Interviewer: An arginine on a helix of our target, a bacterial HEPN domain-containing protein, meets both aromatic and acidic side chains of a nanobody binder.

The target sequence is MSEDFASAAVRHFRDGTLLEGERRIPNADQLFGFAAECAIKSALVGLPGCADSGGLARKHVVHIDELWGRAQLQSIQKRYPGLMAVLKGLQQPFADWSTNQRYGPDDIVTEEVLKCHHRAALRVLGSVGLSGVRREE

The starting nanobody is QVQLQESGGGLVQAGGSLRLSCAASGSISDDGFVTWYRQAPGKQREWVATMYDDDTINYASSVEGRFTLSRDNAKNTVYLQMNSLKPEDTAVYYCNLLRNLEQYWGQGTQVTVSS

Co-folded model of the target and the binder:
Amino acid sequence: MSEDFASAAVRHFRDGTLLEGERRIPNADQLFGFAAECAIKSALVGLPGCADSGGLARKHVVHIDELWGRAQLQSIQKRYPGLMAVLKGLQQPFADWSTNQRYGPDDIVTEEVLKCHHRAALRVLGSVGLSGVRREE
Amino acid sequence: QVQLQESGGGLVQAGGSLRLSCAASGSISDDGFVTWYRQAPGKQREWVATMYDDDTINYASSVEGRFTLSRDNAKNTVYLQMNSLKPEDTAVYYCNLLRNLEQYWGQGTQVTVSS
Repeated sequence: MSEDFASAAVRHFRDGTLLEGERRIPNADQLFGFAAECAIKSALVGLPGCADSGGLARKHVVHIDELWGRAQLQSIQKRYPGLMAVLKGLQQPFADWSTNQRYGPDDIVTEEVLKCHHRAALRVLGSVGLSGVRREE
Repeated sequence: QVQLQESGGGLVQAGGSLRLSCAASGSISDDGFVTWYRQAPGKQREWVATMYDDDTINYASSVEGRFTLSRDNAKNTVYLQMNSLKPEDTAVYYCNLLRNLEQYWGQGTQVTVSS
């Protein structure tokens, strides 16, 4: 299996935005968590000690609720100082996010929580340079 | 569609100051993040500072305390005030706007700090 965290992050963020616009709150929220997770993993996979030819190191094979803390590495500070600023500046914004929420009732995620996760995800994706890149020429 | 234009670059002696402007054409929503980057010849582009949509600002450690980011929403303009300039601040400075994963770049403005 070939992982592409950068493409996955962008896809999840765009689909989350689409669902949010349609008031599909719990699923939009899940996708923003996955988008932030994939964006951080896209940064880690290219750093020494965080991956090898077999993929991402096991301590980083976790979901966004745990990954936020585990990604605060000296190598991230050196290579992605903007991402480190986001990771340190927001206090565990996905601590209330879990894949188990997909089994919950329709109101398990509020609009306020969704907005928090959306903004955190956008800051993470932007800080690692992920976008729908346009050729300006 | 948003077009960005940087201005305010130039040649300055070490210890001096410059203020860069990033003017946006057209309407932009409050949801955008404005980031300054810089790139010296032969080096990778370096993050300098980001202003988020809630006016929170993060600075790179190399510029914190010396550079200040601010904006004037009526003019759709963001400013980077650069004080206590050092030769290592010499670079082309680029303004970037990120909104809904759409990135908009200016053409850059040259800052040269002589010793």

Designer: That is target Arg123, numbering each chain sequentially rather than by an antibody scheme. The structures and binding effects we discuss are computed predictions, not experimental measurements.

Interviewer: Binder Gln103, in CDR3, rests against target Ser131. What does Q103F do?

Designer: It is predicted to destabilize the complex greatly. No reliable pose emerges, so contacts cannot explain why.

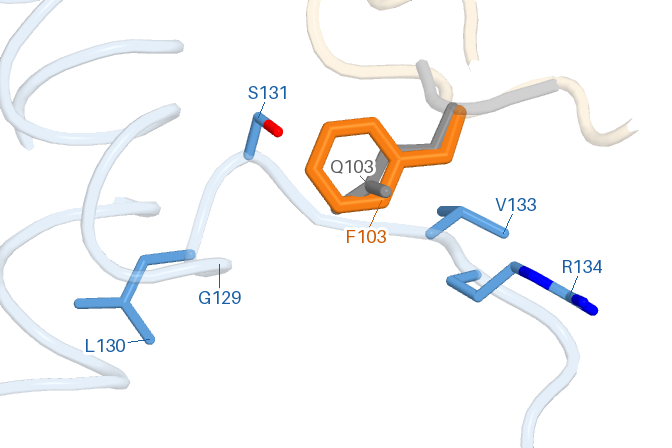
Q103F near target Leu130 and Ser131, with the old side chain gray, the new one orange and target residues blue. Dashes in these pictures mark polar contacts in a single prediction; the description keeps to bonds found in a majority of the models.

Interviewer: And T56S/Q103H? It replaces the same glutamine, plus CDR2's Thr56, which has no steady contact.

Designer: This candidate outperforms the start in silico and becomes the running best. His103 keeps target Ser131 and hydrogen-bonds to the Leu130 backbone, while binder Ser56 grazes target Arg123. The new bond plausibly helps, though neither swap is isolated.

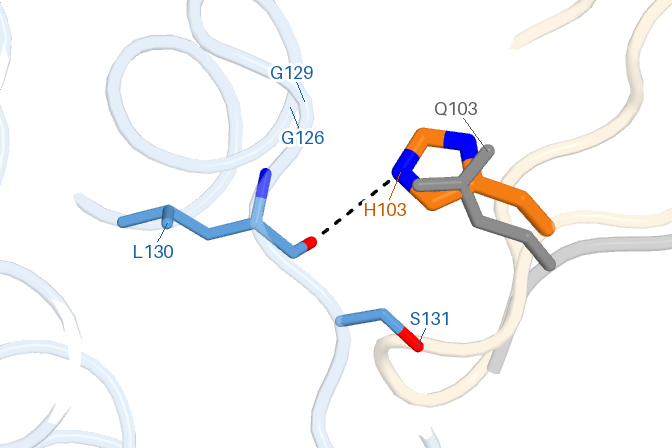
Q103H beside target Gly129, Leu130 and Ser131.

Interviewer: Binder Tyr52 lies against target Arg123, and binder Leu98 against target Gly126. How does Y52W/L98T fare?

Designer: It underperforms badly in silico, with no dependable pose. Tryptophan may crowd the arginine, or threonine may offer too little nonpolar surface.

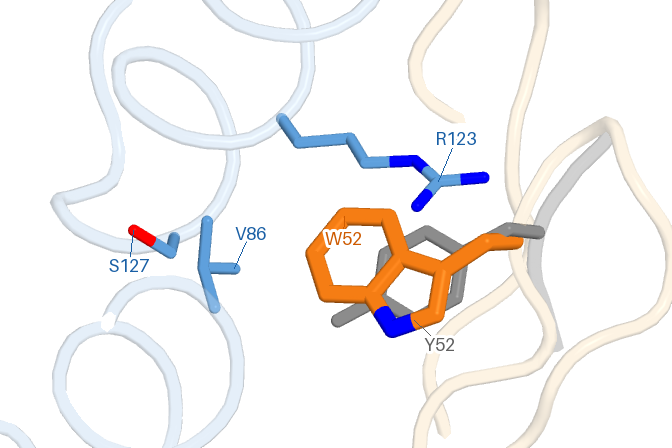
Y52W near target Val86, Arg123 and Ser127.

Interviewer: In CDR1, Gly32 has no lasting partner, while Phe33 touches target Leu122 and Arg123. What about G32S/F33H?

Designer: The pair is predicted to strengthen binding and is carried forward. Ser32 stays free, and His33 keeps the same partners. Elsewhere, binder His103 gains target Gly129, while binder Asp54 loses a salt bridge to target Arg119. These contacts don't clearly explain the gain.

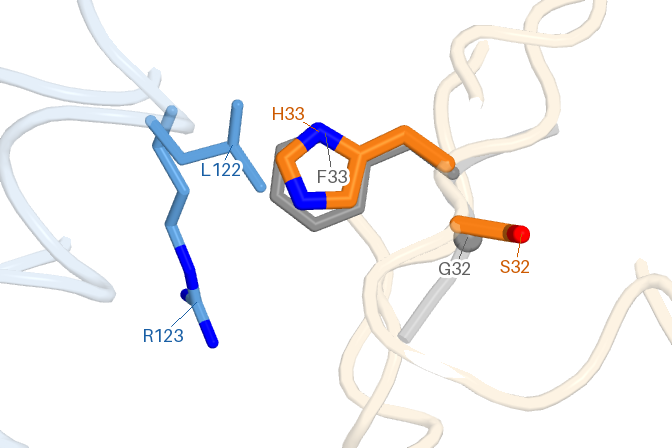
G32S/F33H with target Leu122 and Arg123.

Interviewer: In CDR3, Leu98 now meets target Leu122, and Glu102 meets target Val133. What happens with L98R/E102M?

Designer: Predicted binding weakens sharply, and the pose becomes uncertain. A positive charge beside a leucine may be costly, though losing the glutamate could also matter.

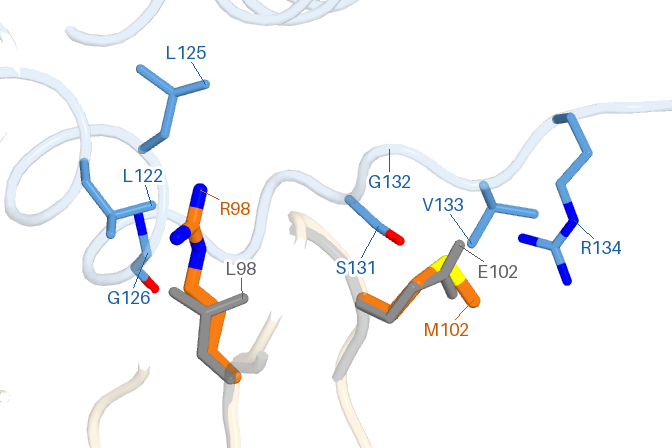
L98R/E102M laid onto the earlier pose, near target Leu122, Leu125 and Val133.

Interviewer: CDR2's Asn58 sits against target Ala85. And N58R?

Designer: It is predicted to destabilize the complex severely, leaving no trustworthy pose. A long, charged side chain probably fits poorly against that small, nonpolar residue.

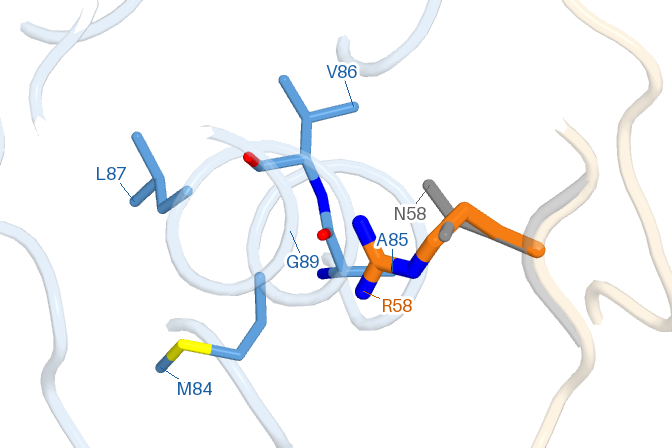
N58R laid onto the earlier pose, near target Ala85 and Val86.

Interviewer: What if L98F alone replaces the leucine touching target Leu122?

Designer: That is predicted to stabilize the complex, giving a new running best. Phe98 spans target Leu122, Leu125 and Gly126, although binder Leu101 gives up its contact with Leu125. The ring likely covers this helix more fully, using room left by glycine's lack of a side chain.

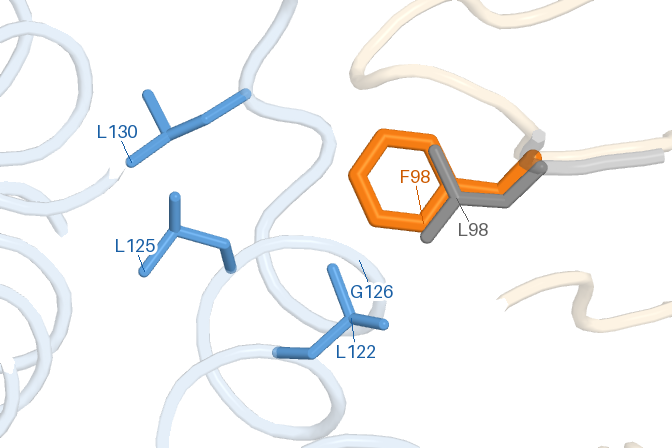
L98F beside target Leu122, Leu125 and Gly126.

Interviewer: Consider N58V/H103L. The asparagine touches target Ala85; the histidine touches target Gly126, Gly129 and Ser131 and bonds to the Leu130 backbone.

Designer: It underperforms by a wide margin in silico. Val58 retains target Ala85, but Leu103 holds only Gly129 and Ser131. Losing both the ring's packing and its hydrogen bond may hurt, though valine could contribute.

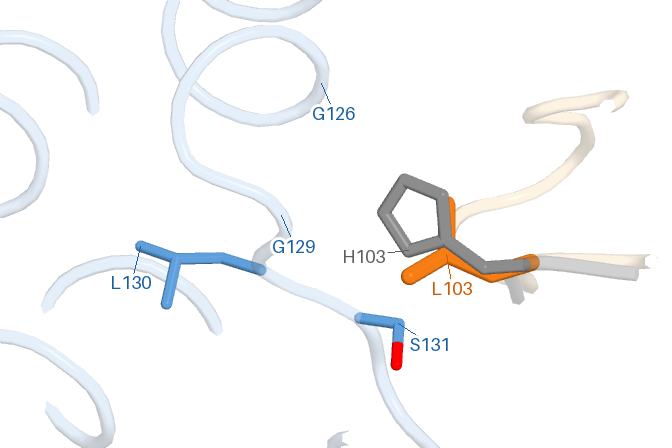
H103L near target Gly126, Gly129, Leu130 and Ser131.

Interviewer: D31Y/H103F changes that histidine too, along with CDR1's Asp31, which brushes target His118 and Leu122. The result?

Designer: It is predicted to weaken binding greatly. The pose shifts, and Tyr31 finds no steady partner. Phe103 lies against target Gly126, Gly129, Leu130 and Ser131 without the hydrogen bond. Either swap could be responsible.

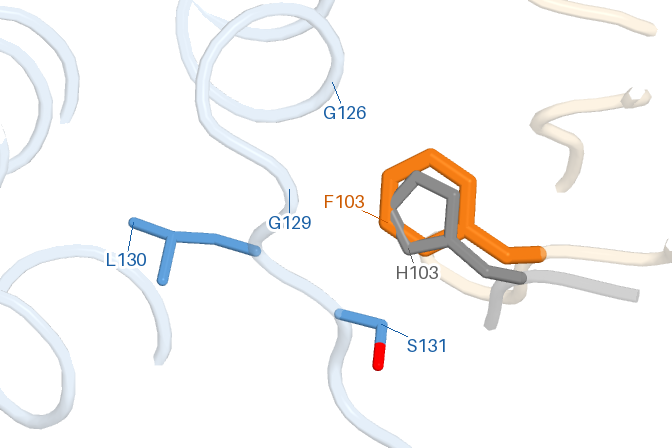
H103F with target Gly126, Gly129, Leu130 and Ser131.

Interviewer: CDR3's Leu101 contacts target Phe13 and Arg14, and pairs backbone to backbone with Gly132. What does L101G do?

Designer: It underperforms heavily in silico. Gly101 only skims target Val10, Phe13 and Arg14, and the backbone bond disappears. The binder shifts, gaining contacts through Tyr52 and Asn100 but losing others through Trp47, Asp53 and His103. Leucine probably anchors the loop, whereas glycine removes bulk and adds flexibility.

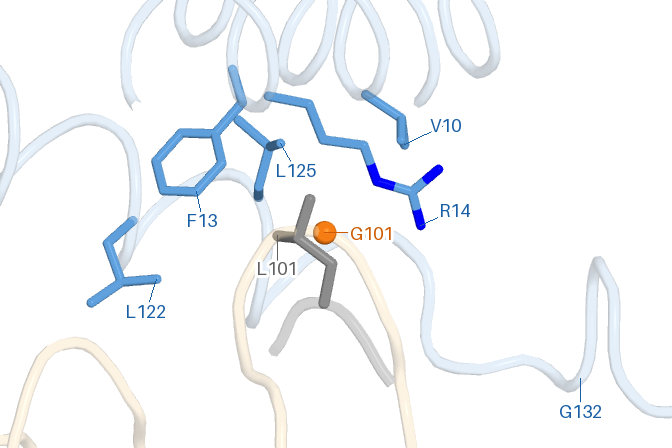
L101G near target Phe13, Arg14 and Gly132.

Interviewer: Binder His33 leans on target Leu122 and Arg123, and binder Asp54 now forms salt bridges with target Arg119 and Arg123. How about H33N/D54V?

Designer: The pair is predicted to destabilize the complex markedly. Asn33 hydrogen-bonds to the target's Leu122 backbone, but Val54 loses contact. Binder Asp53 picks up target Arg123 and binder Tyr52 reaches target Val86, apparently too little to replace the lost ring and charge.

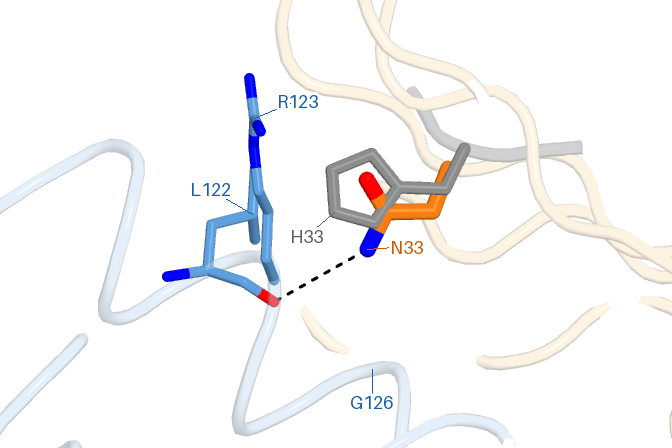
H33N beside target Leu122, Arg123 and Gly126.

Interviewer: And N58F, at the asparagine facing target Ala85?

Designer: It underperforms in silico. Phe58 reaches target Ala85, Val86 and Gly89, so the contacts alone don't explain the loss. Covering more surface need not mean a better fit.

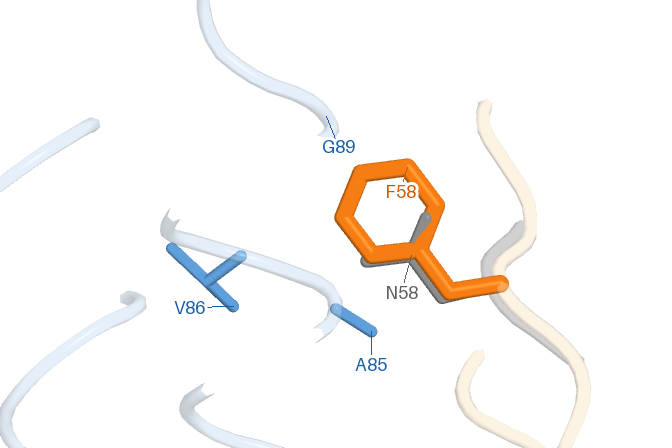
N58F with target Ala85, Val86 and Gly89.

Interviewer: Y52A replaces the CDR2 tyrosine lying on target Arg123. What follows?

Designer: Binding is predicted to weaken drastically, and no pose is convincing. Aromatic rings pack well against arginine, and alanine is presumably too short to substitute.

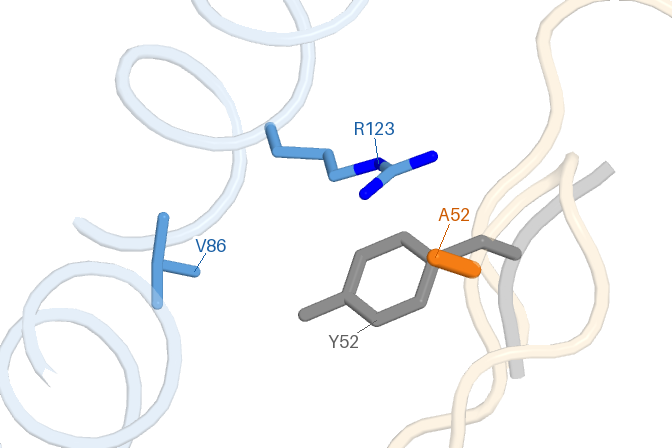
Y52A near target Val86 and Arg123.

Interviewer: Take I57T/H103F. CDR2's Ile57 has no steady contact, while His103 holds target Gly126 and the loop around Leu130.

Designer: It performs about the same in silico, so the running best stays. Thr57 remains free, and Phe103 covers the same patch without the hydrogen bond. Unless threonine compensates, a ring may suffice in this background, which casts suspicion on D31Y in the earlier pairing.

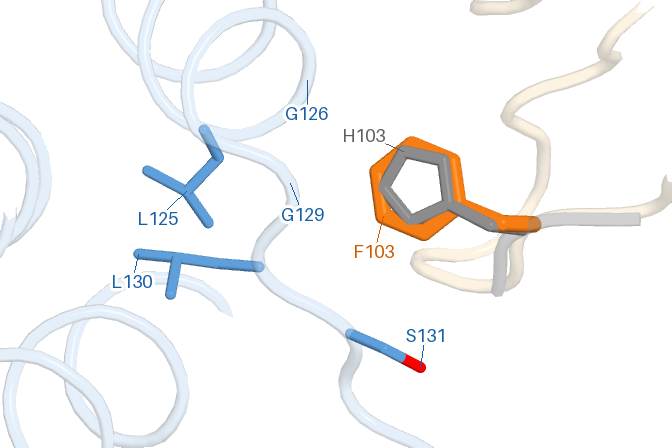
H103F beside target Leu125, Gly126, Leu130 and Ser131.

Interviewer: What of D31Y/F98L? The aspartate grazes target His118 and Leu122, and the phenylalanine covers target Leu122, Leu125 and Gly126.

Designer: This candidate is predicted to weaken binding. The binder adopts a different pose, with Tyr31 unengaged and Leu98 against target Tyr80 and Val128. Phe98 may help fix the orientation, but the two swaps can't be separated.

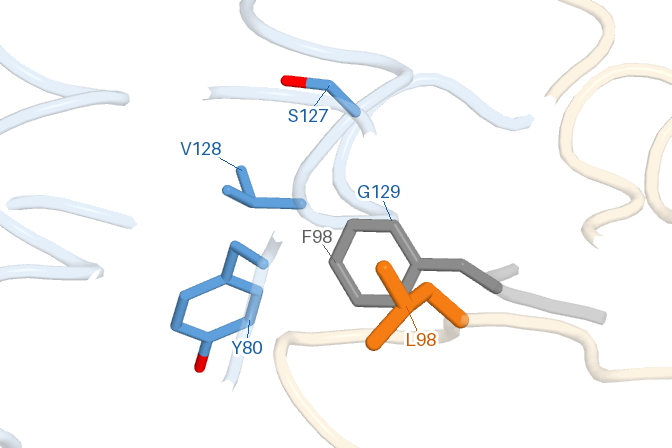
F98L with the old binder laid onto the new pose, near target Tyr80 and Val128.

Interviewer: Which design comes out best overall?

Designer: The one carrying G32S/F33H/T56S/L98F/Q103H. It far outperforms the start in silico, with a confidently predicted interface.

Its sequence is QVQLQESGGGLVQAGGSLRLSCAASGSISDDSHVTWYRQAPGKQREWVATMYDDDSINYASSVEGRFTLSRDNAKNTVYLQMNSLKPEDTAVYYCNLFRNLEHYWGQGTQVTVSS

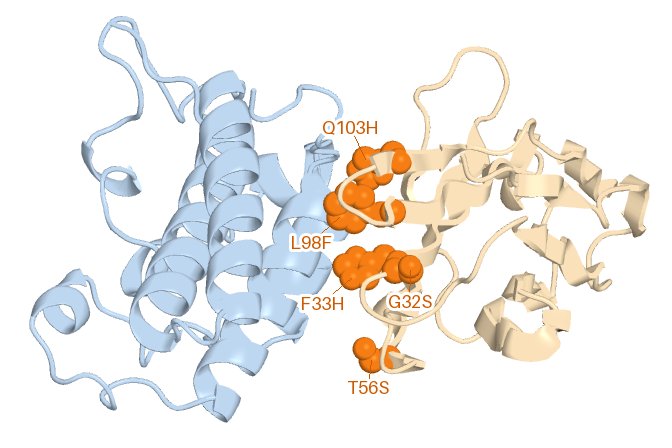
The final complex, with the target pale blue, the binder pale orange and side chains that differ from the start as orange spheres.

Interviewer: So what does this target want from a binder?

Designer: The predictions favor hydrophobic anchors in CDR3: Phe98 on target Leu122, Leu125 and Gly126, and Leu101 on target Phe13 and Arg14. At binder position 103 they favor histidine, which bonds to the target's Leu130 backbone. Phenylalanine there keeps pace in only one setting.

Around target Arg119 and Arg123, they favor the binder's acidic Asp53 and Asp54, the rings of Tyr52 and His33, and a hydrogen bond from Ser56. Target Ala85 is met by the binder's small, polar Asn58 and framework Trp47, though the latter is never varied.

The predictions argue against shrinking binder positions 52 or 101, or enlarging 58. Less certainly, because the swaps come paired, they disfavor polar or charged residues at 98, tyrosine at 31, leucine at 103 and removing the acid at 54.